# Supplementary Note: Interface Mutations in an Antibody Fv Modelled Against a Kazal Domain Protein

## The target and its site

The target was a Kazal domain protein from the FCB group of bacteria, and the sequence used may be one domain of a longer protein. Kazal domains are small, disulfide-rich folds best known from serine protease inhibitors.

Target sequence: MYLFCFTTLLGCTSNDEKVTKGCIDPNLIDENAICTEEYFPVCGCDGIVYSNACKASSAGVISYSDGICD

The site combined strand residues (Cys43, Gly44, Gly47 to Tyr50, Tyr64 to Asp66) with loop residues, among them Tyr39, Pro41, Cys45, Asp46, Ser63, Ile68 and Asp70. It therefore offered exposed backbone, a few nonpolar or aromatic side chains, and acidic groups near the C-terminus. All structures and binding effects described here were computed, not measured.

## The starting interface

The binder was an antibody Fv, with each chain numbered sequentially from its first residue.

Starting design, heavy chain then light chain: VH: QVQLVQSGGEVKKPGASVKVSCKASGYTFTNVLISWVRQAPGQGLEWMGWISDQLNAAKYAQKVQGRVSMTIDTHTSTANMELRSLRSDDTAVYYCAKWNLRTPENPNVKTEVVWGQGTTVTVSS VL: DVVMTQSPLSLPVTLGQPASISCRSSQSLLDSNGNHKLSWFQQRPGQSPRRLIYKASNRASGVPDRFSGSGSGTDFTLKISRVEAEDVGVYYCMQLLSYPWTFGGGTKVEIK

In the starting model, the heavy chain covered target Tyr39, Pro41 and the Gly47 to Tyr50 strand, using CDR-H2 and CDR-H3. Light-chain CDR-L1 lay along target Cys43 to Cys45 and Ser63 to Ser65. Both chains reached Ile68 and Asp70. Each step below was compared with the parent, meaning the best design so far.

## CDR-H3 at the Ile48 strand

Step 1 combined heavy Thr103→Asp + heavy Pro104→Met. Predicted binding was much weaker, and the starting design remained the parent. Both residues sit in CDR-H3. In the parent, Pro104 packed against target Ile48 and Tyr50, while Thr103 only grazed Ile48 and Val49. Neither replacement was placed with confidence in the new model. A negative charge beside nonpolar Ile48 and Val49 may have been unfavourable, but the pair was not separated.

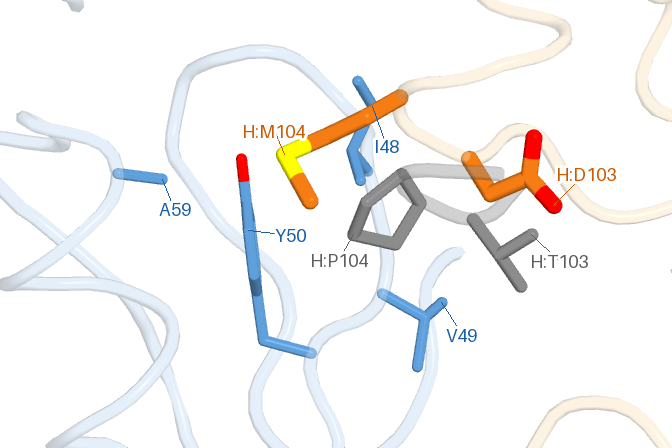
Heavy Thr103→Asp + Pro104→Met near target Ile48, Val49 and Tyr50, with the old side chains in gray, the new ones in orange and the target residues in blue. Dashes in these pictures mark polar contacts in a single prediction; a bond that most other predictions lack is treated as absent in the text.

## Ile68, Asp70 and Ser65

Step 2 combined heavy Leu33→Val + light Leu96→Gly. The modelled interaction was about as strong as before, and the parent was kept. Heavy Val33, in CDR-H1, still packed on target Ile68, as Leu33 had. In CDR-L3, Gly96 gave up the contact that Leu96 had made with target Asp70. Elsewhere, heavy Trp50 gained packing on Ile68, while heavy Asn56 lost its hydrogen bond to Tyr39 and heavy Trp99 its contact with Asp70. Val33 is also nonpolar, which probably explains why the Ile68 contact survived.

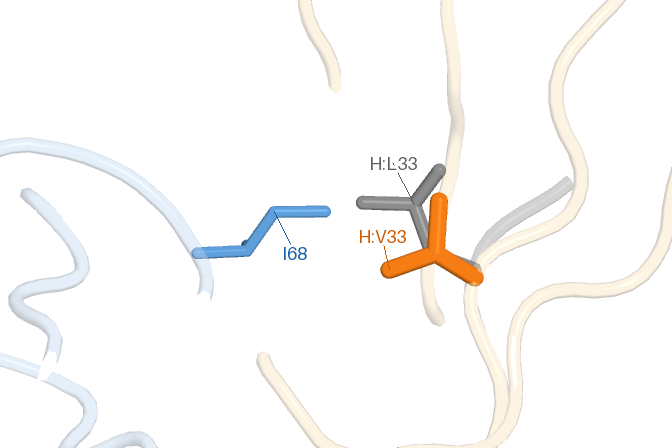
Heavy Leu33→Val beside target Ile68.

Step 3 made one mutation, light Asp31→Glu. Predicted binding became much weaker, so the parent was unchanged. Asp31, in CDR-L1, had hydrogen-bonded to target Ser65 and packed against it. Glu31 had no reliable position in the model. Glutamate keeps the negative charge but is one carbon longer, so side-chain length was the likelier problem.

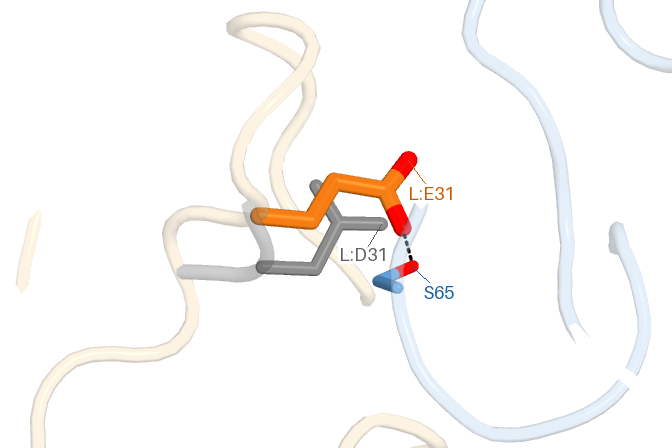
Light Asp31→Glu beside target Ser65.

## Heavy Arg102 and light Asn33 at the target backbone

Step 4 combined heavy Arg102→Thr + light Asn33→Ser. The modelled interaction was much weaker, and the parent stayed in place. The Arg102 side chain, in CDR-H3, had hydrogen-bonded to the backbone of target Asp46 and Gly47 and packed on Ile48; the residue's own backbone also bonded to that of Val49. The Asn33 side chain, in CDR-L1, had hydrogen-bonded to Ser63 and to the backbone of Cys43, Gly44 and Tyr64. Neither new residue was modelled with confidence. Both replacements are shorter and probably could not span the same contacts, though the loss cannot be divided between them.

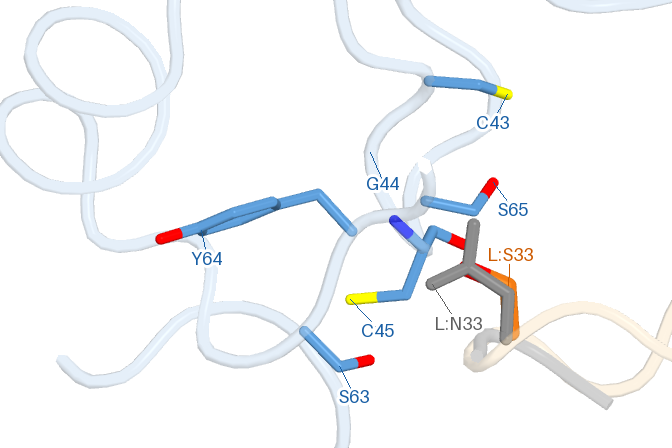
Light Asn33→Ser near target Cys43, Gly44, Cys45, Ser63 and Tyr64.

Step 5 combined heavy Leu101→Arg + heavy Arg102→Thr. Again predicted binding was much weaker, and the parent did not change. Leu101 had packed on target Ile68, next to the Arg102 contacts just described. The mutant loop could not be placed reliably. Arg101 would bring a positive charge to a nonpolar contact while Thr102 removed one from the Gly47 region, so either change, or both, could be responsible.

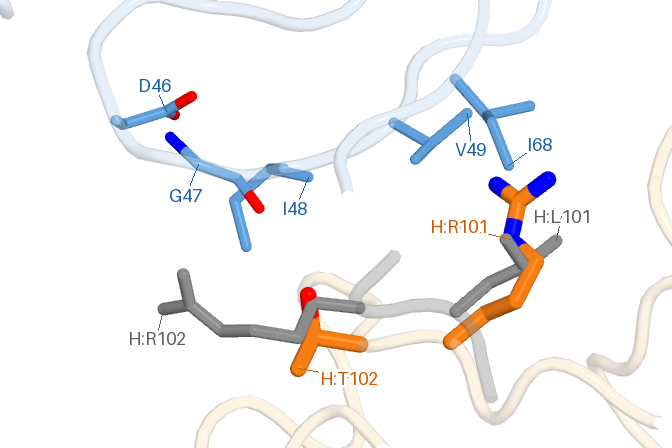
Heavy Leu101→Arg + Arg102→Thr, laid onto the parent's pose, near target Asp46, Gly47, Ile48, Val49 and Ile68.

Step 6 combined light Asp31→Glu + light Asn33→Thr. The modelled interaction was weaker, and the parent was retained. Both CDR-L1 positions lost their confident placement, and with it the Asp31 contacts to target Ser65 and the Asn33 contacts along Cys43 to Cys45, Ser63 and Tyr64. Glu31 had already been unfavourable alone, so this result does not show whether Thr33 did any harm of its own.

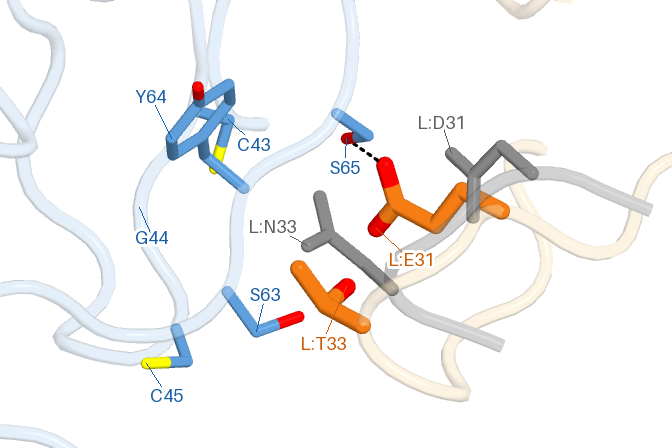
Light Asp31→Glu + Asn33→Thr near target Cys43, Gly44, Ser63, Tyr64 and Ser65.

## Light position 96 and its surroundings

Step 7 combined light Tyr54→Met + light Leu96→Gln. Predicted binding was weaker, leaving the parent as it was. Tyr54 is a framework residue that lay only at the edge of contact with target Asp70, whereas Leu96 packed on Asp70. Neither replacement had a dependable pose. Gly96 had been tolerated in step 2, so loss of the Leu96 contact is not a sufficient explanation, and the effects of Met54 and Gln96 remain unseparated.

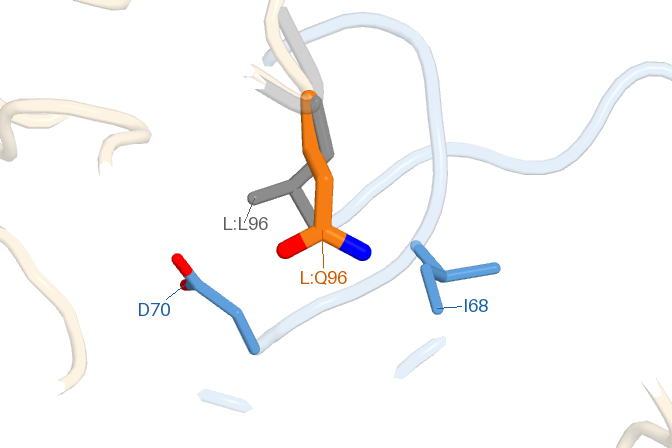
Light Leu96→Gln, laid onto the parent's pose, near target Ile68 and Asp70.

Step 8 combined heavy Gln54→Ile + light Leu96→Ile. Here the modelled interaction became stronger, and both mutations passed into a new parent. In CDR-L3, Ile96 packed on target Ile68 as well as Asp70. Ile54, in CDR-H2, had no steady contact, like Gln54 before it. Light Arg51 gained a salt bridge to Asp70, while three contacts were lost: heavy Trp99 and light Lys37 packing on Asp70, and a light Asn33 hydrogen bond to the Tyr64 backbone. The added nonpolar contact with Ile68 may have helped, although Ile54 was not tested separately.

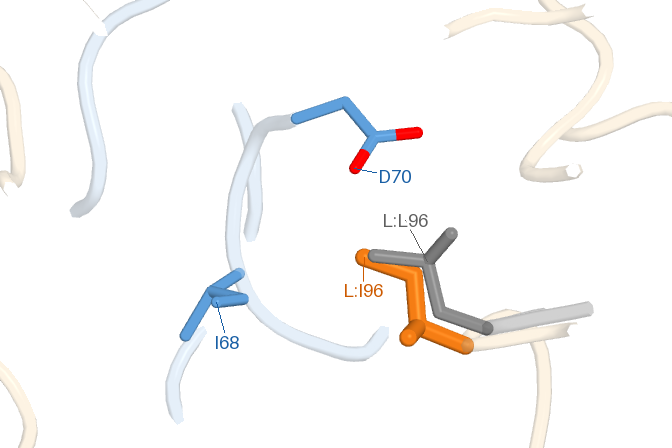
Light Leu96→Ile near target Ile68 and Asp70.

Step 9 combined light Asn33→Ser + light Ile96→Leu. Predicted binding was much weaker than that of the new parent, which was kept. The parent's Asn33 side chain hydrogen-bonded to target Ser63 and the Cys43 and Gly44 backbone, and packed on Cys45. Its Ile96 touched Ile68 and Asp70. Neither set of contacts was confidently retained. Serine's shorter side chain may again have fallen short, but the return to Leu96 could also have contributed.

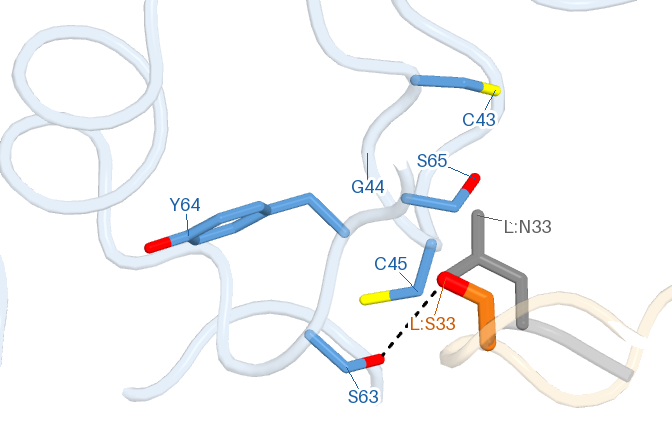
Light Asn33→Ser near target Cys43, Gly44, Cys45 and Ser63.

## Return to CDR-H3

Step 10 combined heavy Arg102→Tyr + heavy Pro104→Val. The modelled interaction was much weaker, and the parent was unaltered. Arg102 had hydrogen-bonded through its side chain to the Gly47 backbone and packed on target Ile48, while Pro104 packed on Ile48 and Tyr50. The altered loop had no trustworthy placement. Tyrosine is large but lacks arginine's positive charge, which may matter here; the part played by Val104 is unknown.

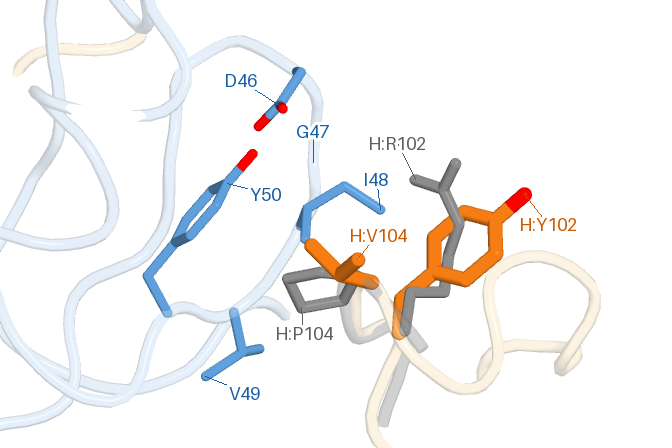
Heavy Arg102→Tyr + Pro104→Val, laid onto the parent's pose, near target Gly47, Ile48, Val49 and Tyr50.

## CDR-H2 at Tyr39 and Pro41

Step 11 combined heavy Asn56→Gly + heavy Thr111→Pro. Predicted binding was stronger, and the double mutant became the parent. In CDR-H2, Asn56 had hydrogen-bonded to target Tyr39 and packed on it, whereas Gly56 was left with only a marginal contact. In CDR-H3, Thr111 had skimmed Asp70, and Pro111 had no steady contact. The listed contacts went down, not up, so they do not explain the gain, and neither mutation can be credited alone.

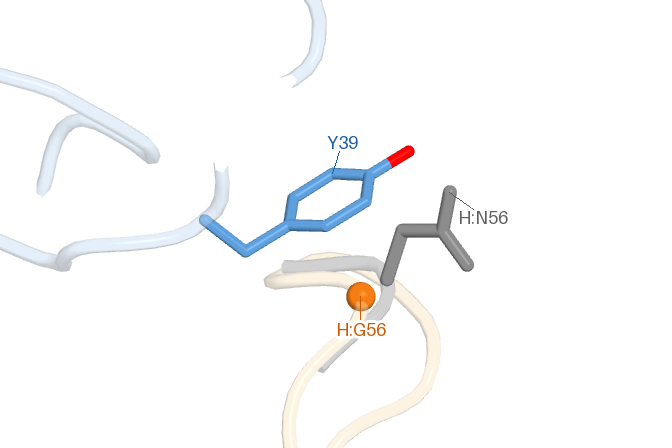
Heavy Asn56→Gly beside target Tyr39.

Step 12 combined heavy Pro107→Met + light Leu38→Phe. The modelled interaction was weaker, so the parent was carried on. Met107, in CDR-H3, packed on target Ile48, which Pro107 had hardly met, and heavy Ala57 gained packing on Tyr39. Phe38, in CDR-L1, stayed at the margin of Asp70, as Leu38 had. These contacts do not account for the loss; more packing did not mean better predicted binding.

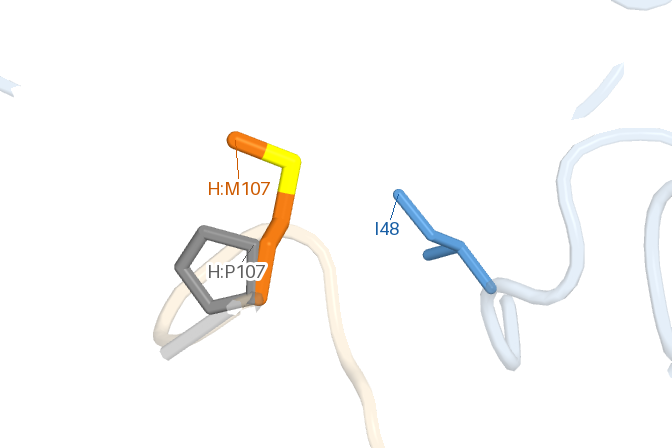
Heavy Pro107→Met near target Ile48, with the parent laid onto the new pose.

Step 13 made one mutation, heavy Leu55→Ser. Predicted binding was stronger, and Ser55 entered the parent. Leu55, in CDR-H2, had packed on target Pro41 and Val49, while Ser55 only brushed Tyr39. In exchange, heavy Trp50 packed on Tyr39 and Pro41, and heavy Ser52 on Tyr39. The smaller serine may have left room for the aromatic Trp50 to meet these two residues.

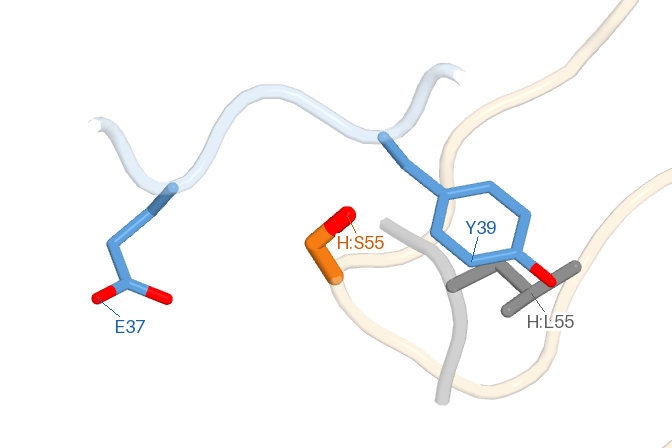
Heavy Leu55→Ser near target Glu37 and Tyr39, with the parent laid onto the new pose.

## CDR-L1 and neighbouring heavy-chain positions

Step 14 combined heavy Glu112→Ser + light Asn35→Ile. The modelled interaction was essentially unchanged, and the parent was kept. Neither position, in CDR-H3 or CDR-L1, steadily touched the target before or after mutation. Light Asn33 gained a hydrogen bond to Ser63, while light Lys37 lost one to the Asp66 backbone. The absence of direct contact probably explains the small effect.

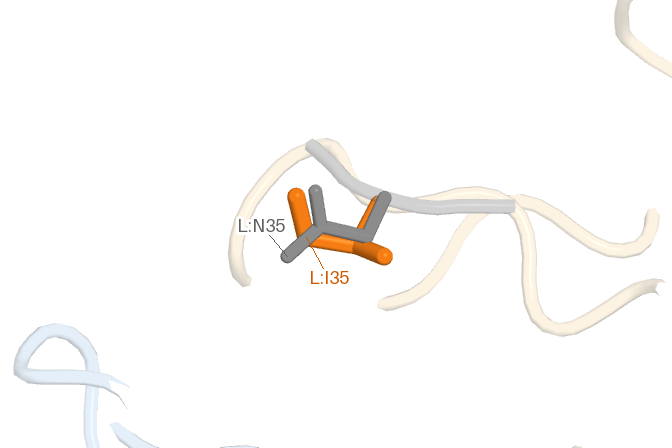
Light Asn35→Ile, with no target residue close enough to be drawn.

Step 15 combined heavy Ser52→Trp + light Lys37→Val. Predicted binding was much weaker, and the parent held. Trp52 packed on target Tyr39, Pro41 and Val49, more than Ser52 had touched, but heavy Ile54 lost its packing on Tyr39. Lys37 had hydrogen-bonded to Ser65 and to the Asp66 and Ile68 backbone; Val37 only packed on Asp70. Light Asp31 also lost its hydrogen bond to Ser65, and light Ser32 exchanged one to the Tyr64 backbone for packing on Ser65. Valine's side chain cannot form hydrogen bonds, a likely part of the loss, though Trp52 may have contributed.

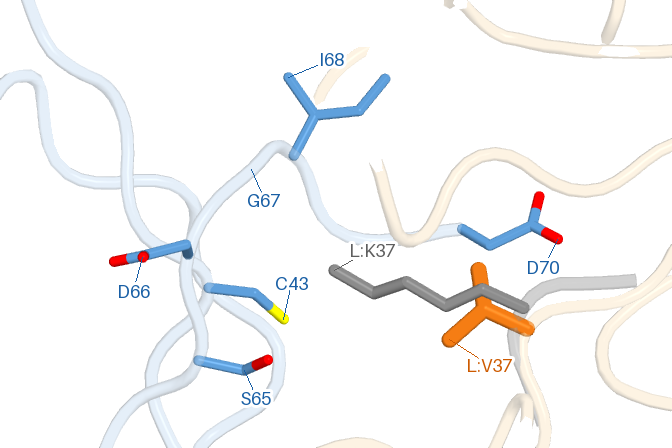
Light Lys37→Val near target Ser65, Asp66, Ile68 and Asp70.

Step 16 made one mutation, heavy Thr103→Glu. The modelled interaction was weaker, and the parent remained. Glu103 stayed at the fringe of target Ile48 and Val49, as Thr103 had, and also came near Tyr39. With the contacts so similar, the likeliest reason is the new negative charge beside nonpolar side chains.

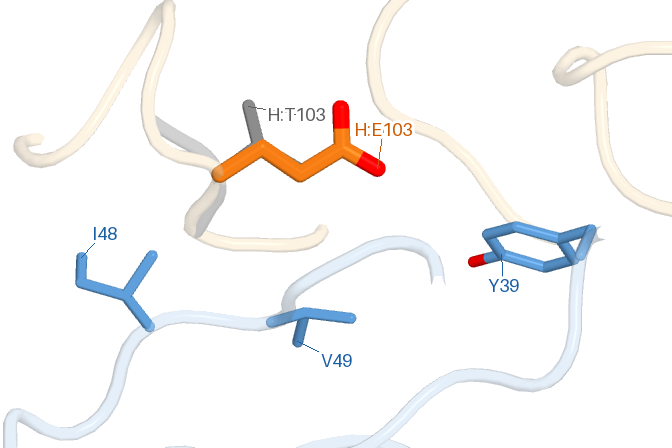
Heavy Thr103→Glu near target Tyr39, Ile48 and Val49.

Step 17 combined heavy Ser52→Met + light Asp31→Thr. Predicted binding was weaker, with no change of parent. Thr31 still packed on target Ser65 but lost the hydrogen bond made by Asp31. Met52 kept the packing on Tyr39, yet heavy Trp50 lost Pro41 and heavy Ile54 lost Tyr39. Light Asn33 gained a hydrogen bond to Ser63. The missing bond to Ser65 may have contributed, but so may Met52.

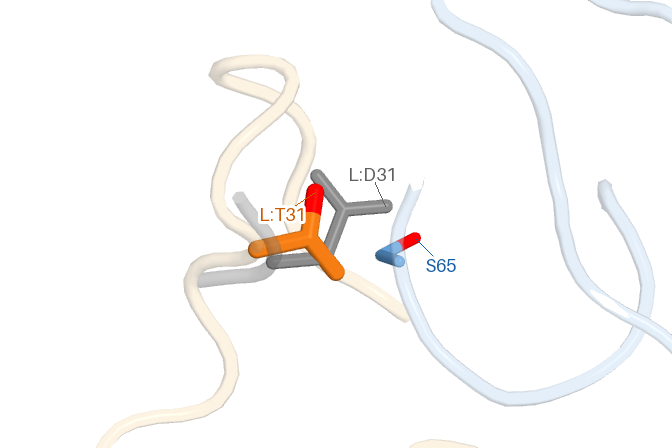
Light Asp31→Thr beside target Ser65.

Step 18 made one mutation, light Ser39→Asn. The modelled interaction was about equal to the parent's, and the parent was not replaced. Ser39, in CDR-L1, had hydrogen-bonded to target Asp70, while Asn39 barely reached it. Light Arg51 also lost its salt bridge to Asp70, and light Lys37 its bond to the Asp66 backbone. These polar contacts therefore seemed to add little to the prediction, at least as a group.

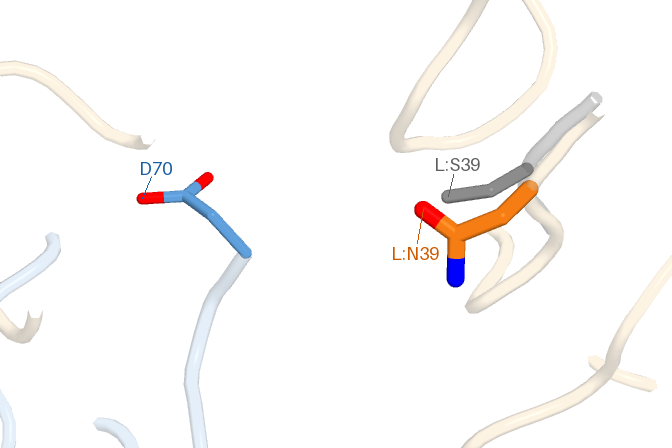
Light Ser39→Asn beside target Asp70.

## The overall best design

The best design was the parent established in step 13. It differed from the start by heavy Gln54→Ile + Leu55→Ser + Asn56→Gly + Thr111→Pro and light Leu96→Ile, and its predicted binding was much stronger than the starting design's.

Final design, heavy chain then light chain: VH: QVQLVQSGGEVKKPGASVKVSCKASGYTFTNVLISWVRQAPGQGLEWMGWISDISGAAKYAQKVQGRVSMTIDTHTSTANMELRSLRSDDTAVYYCAKWNLRTPENPNVKPEVVWGQGTTVTVSS VL: DVVMTQSPLSLPVTLGQPASISCRSSQSLLDSNGNHKLSWFQQRPGQSPRRLIYKASNRASGVPDRFSGSGSGTDFTLKISRVEAEDVGVYYCMQILSYPWTFGGGTKVEIK

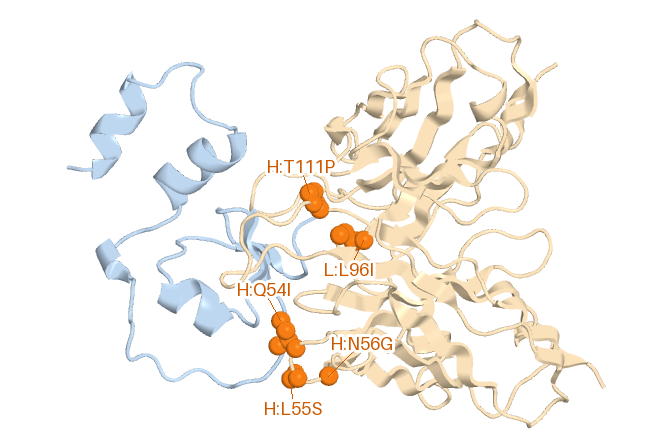
The whole final complex, with the target in pale blue, the binder in pale orange and the side chains that differ from the start as orange spheres.

## What this target wants from a binder

At the target's Gly47 to Tyr50 strand, the predictions favor heavy Arg102, whose side chain reaches the Gly47 backbone, and Pro104, which packs on Ile48 and Tyr50. Every replacement at either position came with much weaker predicted binding, but always alongside another mutation. Acidic residues at heavy 103 are best avoided: Glu was unfavourable alone, and Asp was unfavourable in a pair.

Along Cys43 to Ser65, light Asp31 is favored for its hydrogen bond to Ser65. Glu failed there alone, and Thr failed in a pair. Light Asn33 is favored for reaching the Cys43 and Gly44 backbone, since Ser and Thr appeared only in weaker combinations. Lys37 is favored more tentatively, on the evidence of one paired mutation.

At Tyr39 and Pro41, the predictions favor Trp50 beside small neighbours. Ser55 has the clearest support, having been tested alone; Gly56 was favorable only together with Pro111. Large residues at heavy 52 gained no support, although both came in pairs.

Around Ile68, nonpolar side chains are favored at heavy 33 and 101 and, with some doubt, Ile at light 96. Asp70 can accept polar partners, but losing several of them made little difference in the model. Adding contacts is therefore not a reliable goal in itself.